Researcher: The target is a bacterial thiamine-binding protein domain-containing protein.

Target sequence: MKVMIQVSVYPLGTEKIGERVMEAIQAISDMGLETFTNPMSTTISCELEDGLEALGKMYRAIGQDGKAIMNVTVSNACG

Starting nanobody, numbered sequentially along the chain: QVQLQESGGGLVQPGGSLRLSCAASGSISGIDSEGWYRQDPGKGRELVALIFSSGGTSYAGSVKGRFTISRDNAKNTVYLEMSSLKPEDTAVYYCNAYRIGSDGRDLFFWGQGTQVTVSS

In silico complex, binder last:
């Protein structure tokens, strides 16, 4: 099942938010997924199962050194 | 558009040290981060270390305190200094560069890899 995933990460207790966002994106760089990043979020075009794996990798990357929030929207309606 | 060339791999005894180099060329303006990954046979690539355009760094837990990533901007070269090497550090090490393209697409560039073998 093909989906679009919009993910926003909010590392807590740090001012280096941009570095934490890049760390999350880098955590999935070897998966061959099509991703788009803007200041508010990252959008992933993928099969559902690959997207769920990617979310796990991203969260583990930003959560290993502190607390973090991840907001996720999953849709099969946008393409 | 961005070409990456690793060097410095080799055979080393447990407890030894190596320095890997990754020289970047081509359209290197605007790179947002660079990093090192490693791959065991039959597995995916594991992120080892990142260096951001800000100068900040990040490390995998398994290499913290043993590995140091750095960048020489005059040479457009990223280094991975590895110390206290263990047999489990044996892998092919890949250099990576990341840039956000003008259309927002995340762009990743990879080197060809350099073998590191830790064995007595």
């Amino acid at each position: 099942m093909k989906v679009m995933i919009q993910v926003s990460v909010y590392p807590l207790g740090t001012e280096k938010i941009g570095e934490r966002v890049m760390e999350a994106i880098q955590a999935i760089s070897d998966m061959g997924l099509e991703t788009f990043t803007n200041p508010m979020s990252t959008t992933i075009s993928c099969e559902l199962e690959d997207g769920l794996e990617a979310l796990g990798k991203m969260y583990r990357a930003i959560g290993q050194d502190g607390k973090a929030i991840m907001n996720v929207t999953v849709s099969n309606a946008c393409g | 558009q961005v070409q990456l060339q690793e060097s410095g791999g080799g055979l080393v005894q447990p407890g030894g040290s190596l320095r890997l180099s990754c020289a970047a060329s081509g359209s290197i303006s605007g790179i947002d981060s660079e990093g090192w990954y490693r791959q065991d046979p039959g597995k995916g690539r594991e992120l080892v270390a990142l260096i951001f355009s800000s100068g900040g760094t990040s490390y995998a837990g398994s290499v913290k305190g043993r590995f140091t990533i750095s960048r020489d901007n005059a040479k457009n070269t990223v280094y991975l200094e590895m110390s206290s090497l263990k047999p489990e550090d044996t892998a092919v090490y890949y250099c990576n560069a990341y840039r956000i393209g003008s259309d927002g697409r995340d762009l990743f560039f990879w080197g060809q890899g350099t073998q590191v073998t830790v064995s007595s």

Modeller: Every structure and outcome here is computed, and none has been confirmed by experiment.

Researcher: What happens in the binder's CDR3 with tyrosine 98 to arginine, aspartate 106 to tyrosine and phenylalanine 108 to valine?

Modeller: Predicted binding is much weaker. Tyr98 and Phe108 originally rest against the target helix around Ile25, while Asp106 hydrogen-bonds to target strand residues Thr35 and Thr37. The candidate has no reliable placement, so new contacts can't be read.

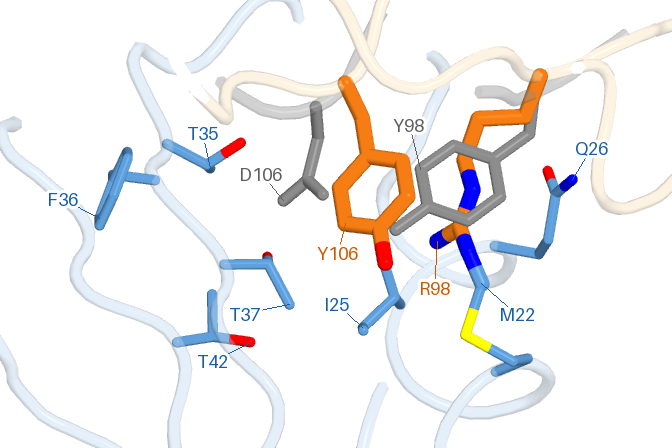
Edits at 98 and 106 near target Met22, Ile25, Thr35 and Thr37, with old side chains gray, new ones orange and target residues blue. Each close-up shows one of several predicted models, with close polar atoms joined by dashes; a bond that most other predictions lack is treated as absent in the text.

Researcher: And serine 58 to arginine, in CDR2?

Modeller: Predicted affinity is higher, making this the running best. Ser58 hydrogen-bonds to target Glu23, whereas arginine forms salt bridges with both Glu23 and Asp65. Its reach and positive charge apparently outweigh repulsion from target Arg20, which it also lies against.

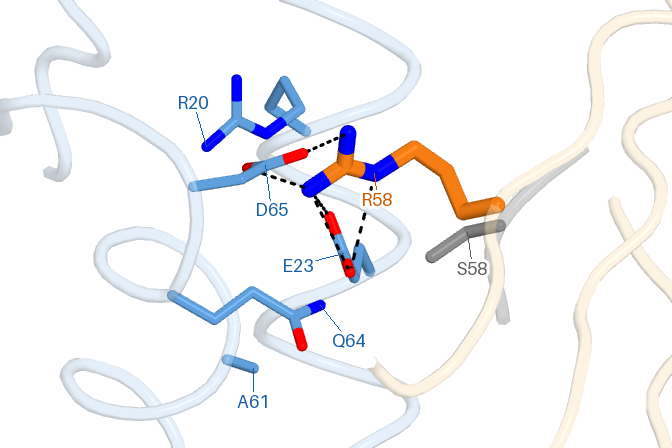
Serine 58 to arginine near target Arg20, Glu23 and Asp65.

Researcher: On top of that, what about aspartate 103 to histidine, aspartate 106 to asparagine and phenylalanine 108 to valine, all in CDR3?

Modeller: Predicted binding is stronger, and all three carry forward. Asn106 keeps the hydrogen bonds to target Thr35 and Thr37, His103 makes no lasting contact, and Val108 only grazes target Ser29, giving up Ile25. Shedding negative charge may suit this acidic surface, but no edit is tested alone.

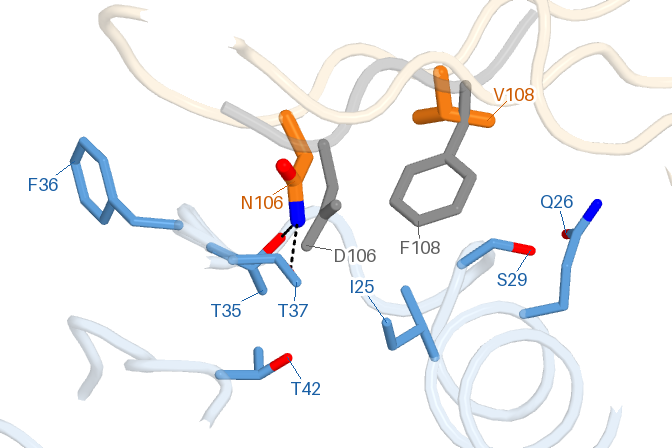
Edits at 106 and 108 near target Ile25, Ser29, Thr35 and Thr37.

Researcher: Asparagine 96 to glutamine with arginine 105 to lysine, also in CDR3?

Modeller: Predicted affinity is far lower. Gln96 preserves hydrogen bonds to target Gln26 and Ser29, while Lys105 still touches target Phe36 but leaves Glu34. These modest changes don't readily explain so large a drop.

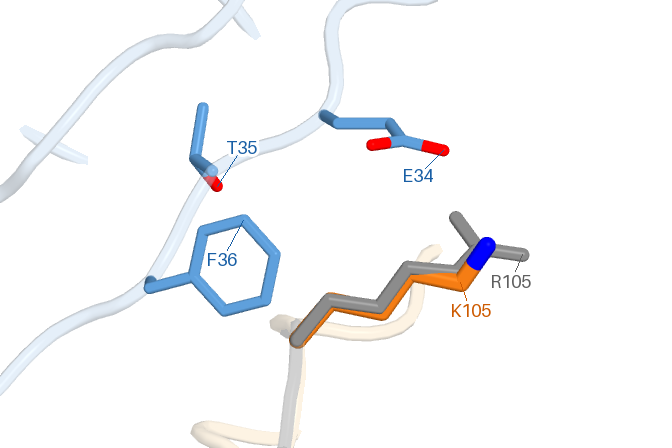
Arginine 105 to lysine near target Glu34 and Phe36.

Researcher: What does serine 102 to aspartate do in that loop?

Modeller: Predicted binding is essentially unchanged, so serine stays. Neither residue holds a contact with the target, which probably explains why the charge matters little here.

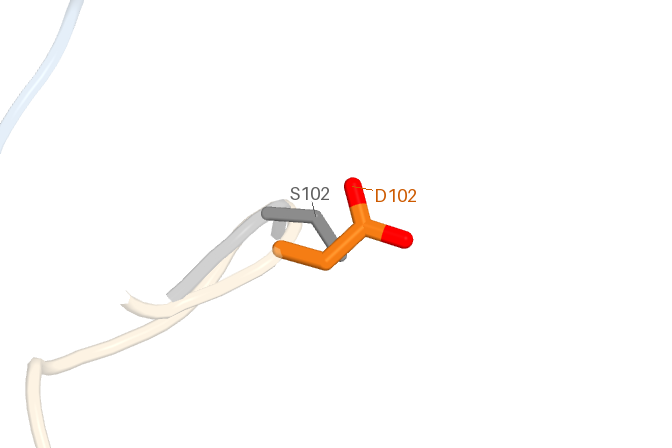
Serine 102 to aspartate, with no target residue close enough to draw.

Researcher: In CDR1, serine 33 to asparagine?

Modeller: That is predicted to weaken binding sharply. Asparagine retains the hydrogen bond to target Gln26 but loses contact with Met22, and binder Phe52 comes off target Glu23. The larger side chain may fit poorly against the helix.

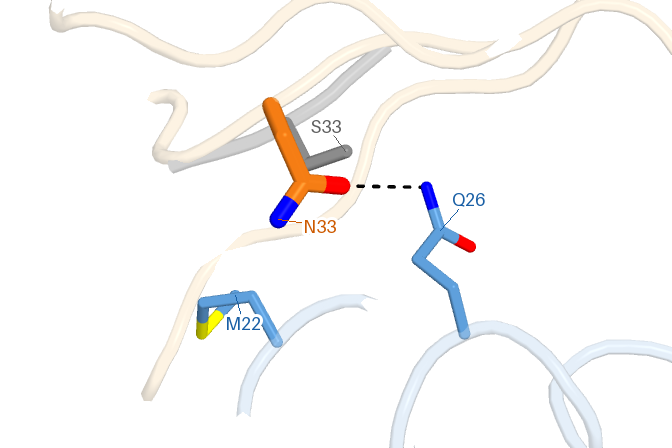
Serine 33 to asparagine near target Met22 and Gln26.

Researcher: Take glutamate 34 to proline, serine 54 to arginine and glycine 101 to proline, one in each CDR.

Modeller: Predicted binding is far weaker. Ser54's hydrogen bond to target Glu19 disappears, and arginine forms no salt bridge in its place. The prolines, like their predecessors, only brush target Gln26 and Thr37, though they could constrain the binder's backbone.

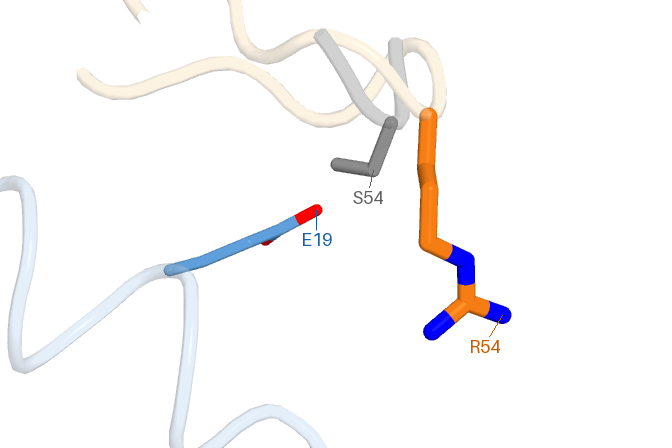
Serine 54 to arginine near target Glu19.

Researcher: How about aspartate 32 to lysine in CDR1, with asparagine 96 to serine?

Modeller: The pair is predicted to strengthen binding and joins the running best. Lys32 settles against target Met22, which aspartate hardly reaches, while Ser96 gives up the hydrogen bonds to target Gln26 and Ser29. Elsewhere, binder Lys64 and Arg105 gain salt bridges to target Asp65 and Glu34. The interface may sit better overall, though neither edit can be credited alone.

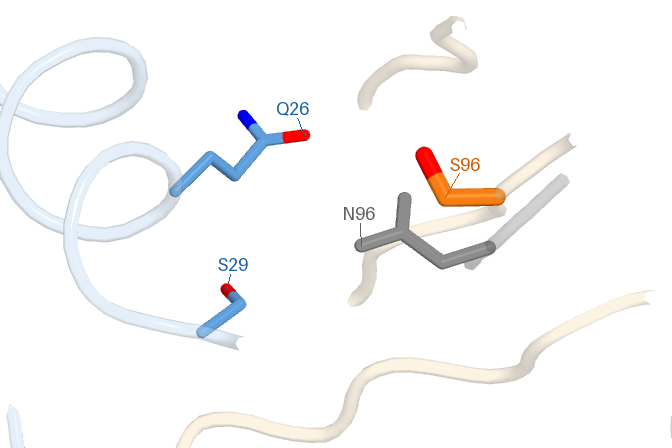
Asparagine 96 to serine near target Gln26 and Ser29.

Researcher: Phenylalanine 52 to tyrosine and glycine 56 to alanine, in CDR2?

Modeller: Predicted affinity falls steeply. Either ring lies against target Glu19 and Met22, and position 56 remains at the fringe of Glu19. The contacts don't explain the loss.

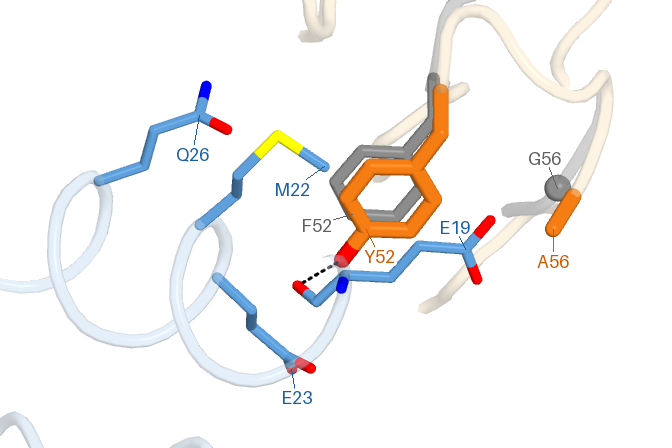
Edits at 52 and 56 near target Glu19 and Met22.

Researcher: Suppose we combine lysine 32 to valine, serine 33 to leucine and phenylalanine 52 to lysine.

Modeller: Predicted binding is much weaker, with no dependable model of the complex. The original residues meet target Glu19, Met22 and Gln26. Losing both an aromatic ring and a small hydrogen-bonding group plausibly disrupts that patch.

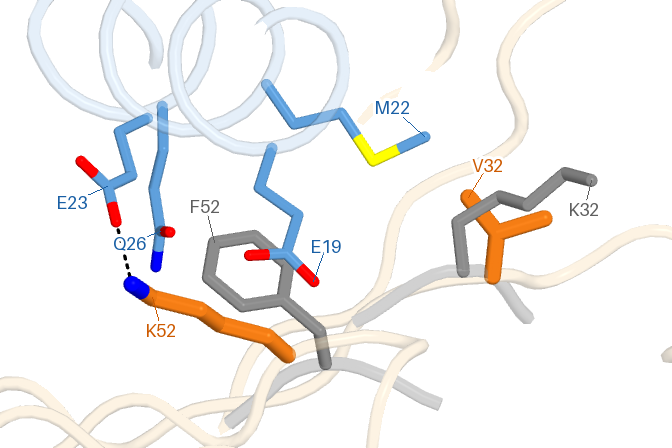
Edits at 32 and 52 near target Glu19, Met22 and Gln26.

Researcher: What about arginine 58 to serine, histidine 103 to glycine and valine 108 to phenylalanine?

Modeller: Predicted affinity is lower. Ser58 forfeits the salt bridges to target Glu23 and Asp65, consistent with arginine's earlier benefit. Phe108 adds contact with target Ile25 and Gln26 without rescuing the candidate, and position 103 still only skims target Phe36.

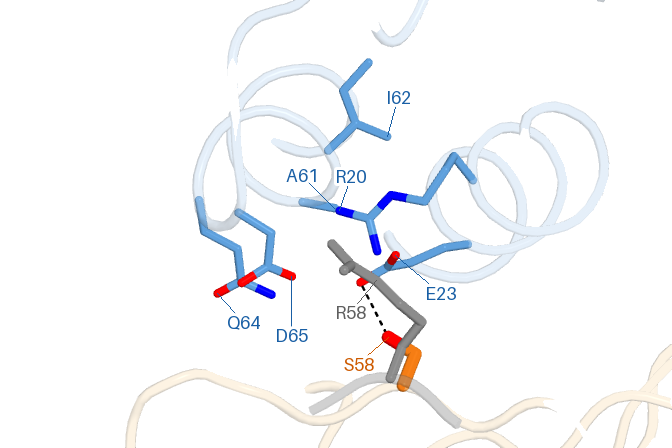
Arginine 58 to serine near target Arg20, Glu23 and Asp65.

Researcher: Tyrosine 98 to isoleucine, asparagine 106 to tyrosine and valine 108 to isoleucine?

Modeller: Together they are predicted to weaken binding greatly. Both isoleucines keep their predecessors' partners. Tyr106 covers more of the target and retains the backbone pairing with Thr35, but loses the side-chain hydrogen bonds to Thr35 and Thr37. Extra bulk may be a poor substitute for those bonds.

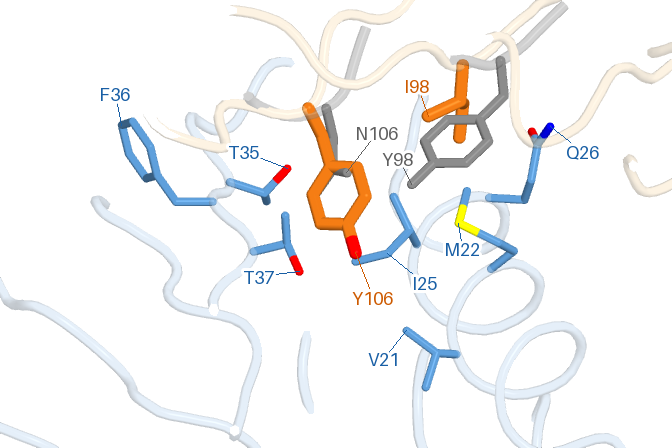
Edits at 98 and 106 near target Met22, Ile25, Thr35 and Thr37.

Researcher: And glycine 56 to arginine, arginine 105 to lysine and valine 108 to asparagine?

Modeller: Predicted binding is weaker. Arg56 gains a salt bridge to target Glu19 but sits near the like-charged Lys16. Lys105 and Asn108 keep the existing contacts, while binder Ser33 loses its hydrogen bond to target Gln26. That loss or the repulsion could offset the new bridge.

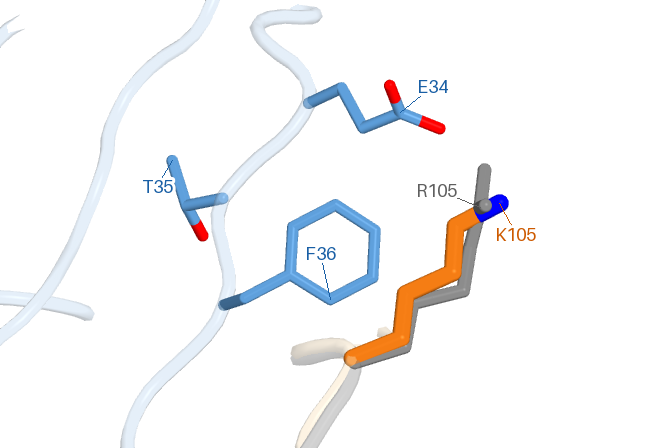
Arginine 105 to lysine near target Glu34 and Phe36.

Researcher: Serine 33 to alanine by itself?

Modeller: Predicted affinity is much lower. Without the hydroxyl, the hydrogen bond to target Gln26 goes. Binder framework residues Tyr37 and Arg45 also lose their bonds to target Gln26 and Asp30, despite new contacts elsewhere. Given the asparagine result, this position seems to need both small size and polarity.

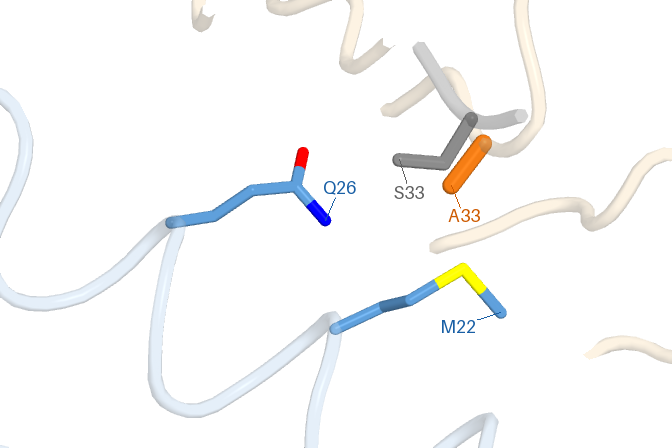
Serine 33 to alanine near target Met22 and Gln26.

Researcher: Phenylalanine 52 to tyrosine with asparagine 106 to leucine?

Modeller: Predicted binding is far weaker, and the binder's placement is too uncertain to give contacts. Leucine's side chain cannot make asparagine's hydrogen bonds to target Thr35 and Thr37. But Tyr52, replacing the ring against target Met22, also appears in an earlier losing candidate, so either edit could be responsible.

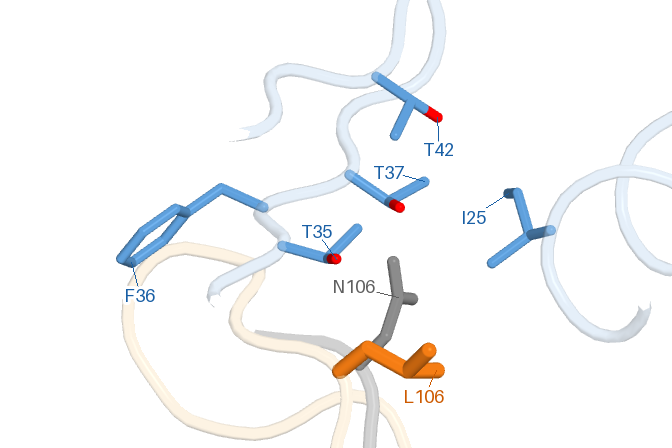
Asparagine 106 to leucine near target Thr35 and Thr37.

Researcher: What of tyrosine 59 to arginine in CDR2, plus tyrosine 98 to leucine and arginine 105 to histidine?

Modeller: They are predicted to weaken binding substantially. Position 59 loses its backbone hydrogen bond to target Gln64, Leu98 no longer reaches target Met22, and His105 lacks the salt bridge to target Glu34. Any of these could contribute.

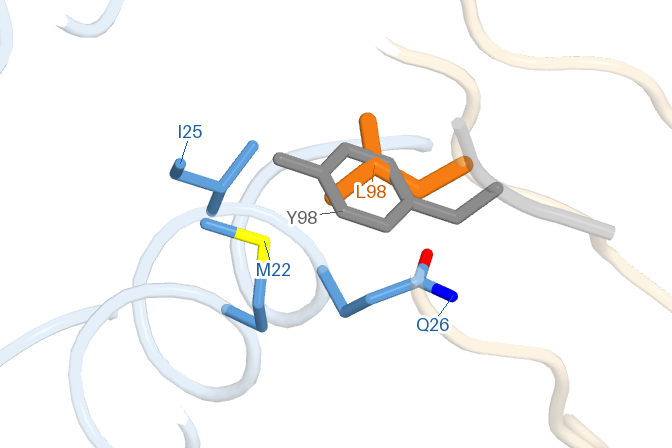
Tyrosine 98 to leucine near target Met22, Ile25 and Gln26.

Researcher: Which design is best overall?

Modeller: The one carrying Lys32, Arg58, Ser96, His103, Asn106 and Val108. Its predicted binding is much stronger than the starting nanobody's, and its interface is confidently modelled.

Final sequence: QVQLQESGGGLVQPGGSLRLSCAASGSISGIKSEGWYRQDPGKGRELVALIFSSGGTRYAGSVKGRFTISRDNAKNTVYLEMSSLKPEDTAVYYCSAYRIGSHGRNLVFWGQGTQVTVSS

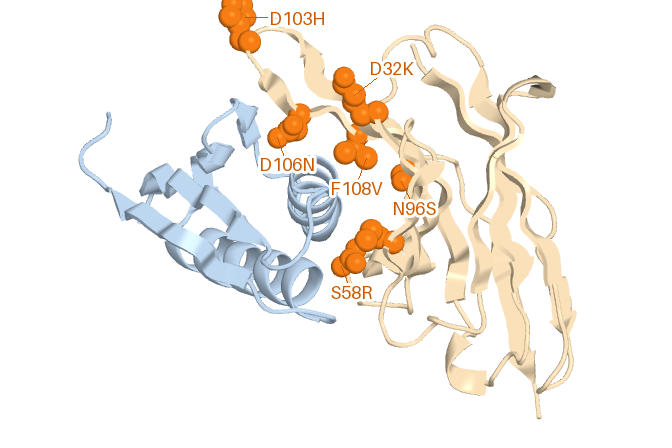
The whole final complex, with the target pale blue, the binder pale orange and side chains that differ from the start as orange spheres.

Researcher: So what does this target want from a binder?

Modeller: The predictions favor a long, positive side chain at binder position 58, bridging target Glu23 and Asp65, and a small hydroxyl at 33 for target Gln26. Single edits support both.

Combined edits suggest keeping binder Phe52 and Tyr98 as aromatic cover around target Met22, Ser54 for target Glu19, Arg105 for target Glu34, and a compact polar residue at 106 for target Thr35 and Thr37. The binder's framework also takes part, with Tyr37, Arg45 and Trp110 meeting target Gln26, Asp30 and Ser29.

The predictions argue against enlarging Ser33 or removing its hydroxyl and, less conclusively, against tyrosine at 52 or large hydrophobic residues at 106. Positive charge appears to help where it reaches an acidic partner without disturbing neighboring contacts, so adding it indiscriminately is best avoided.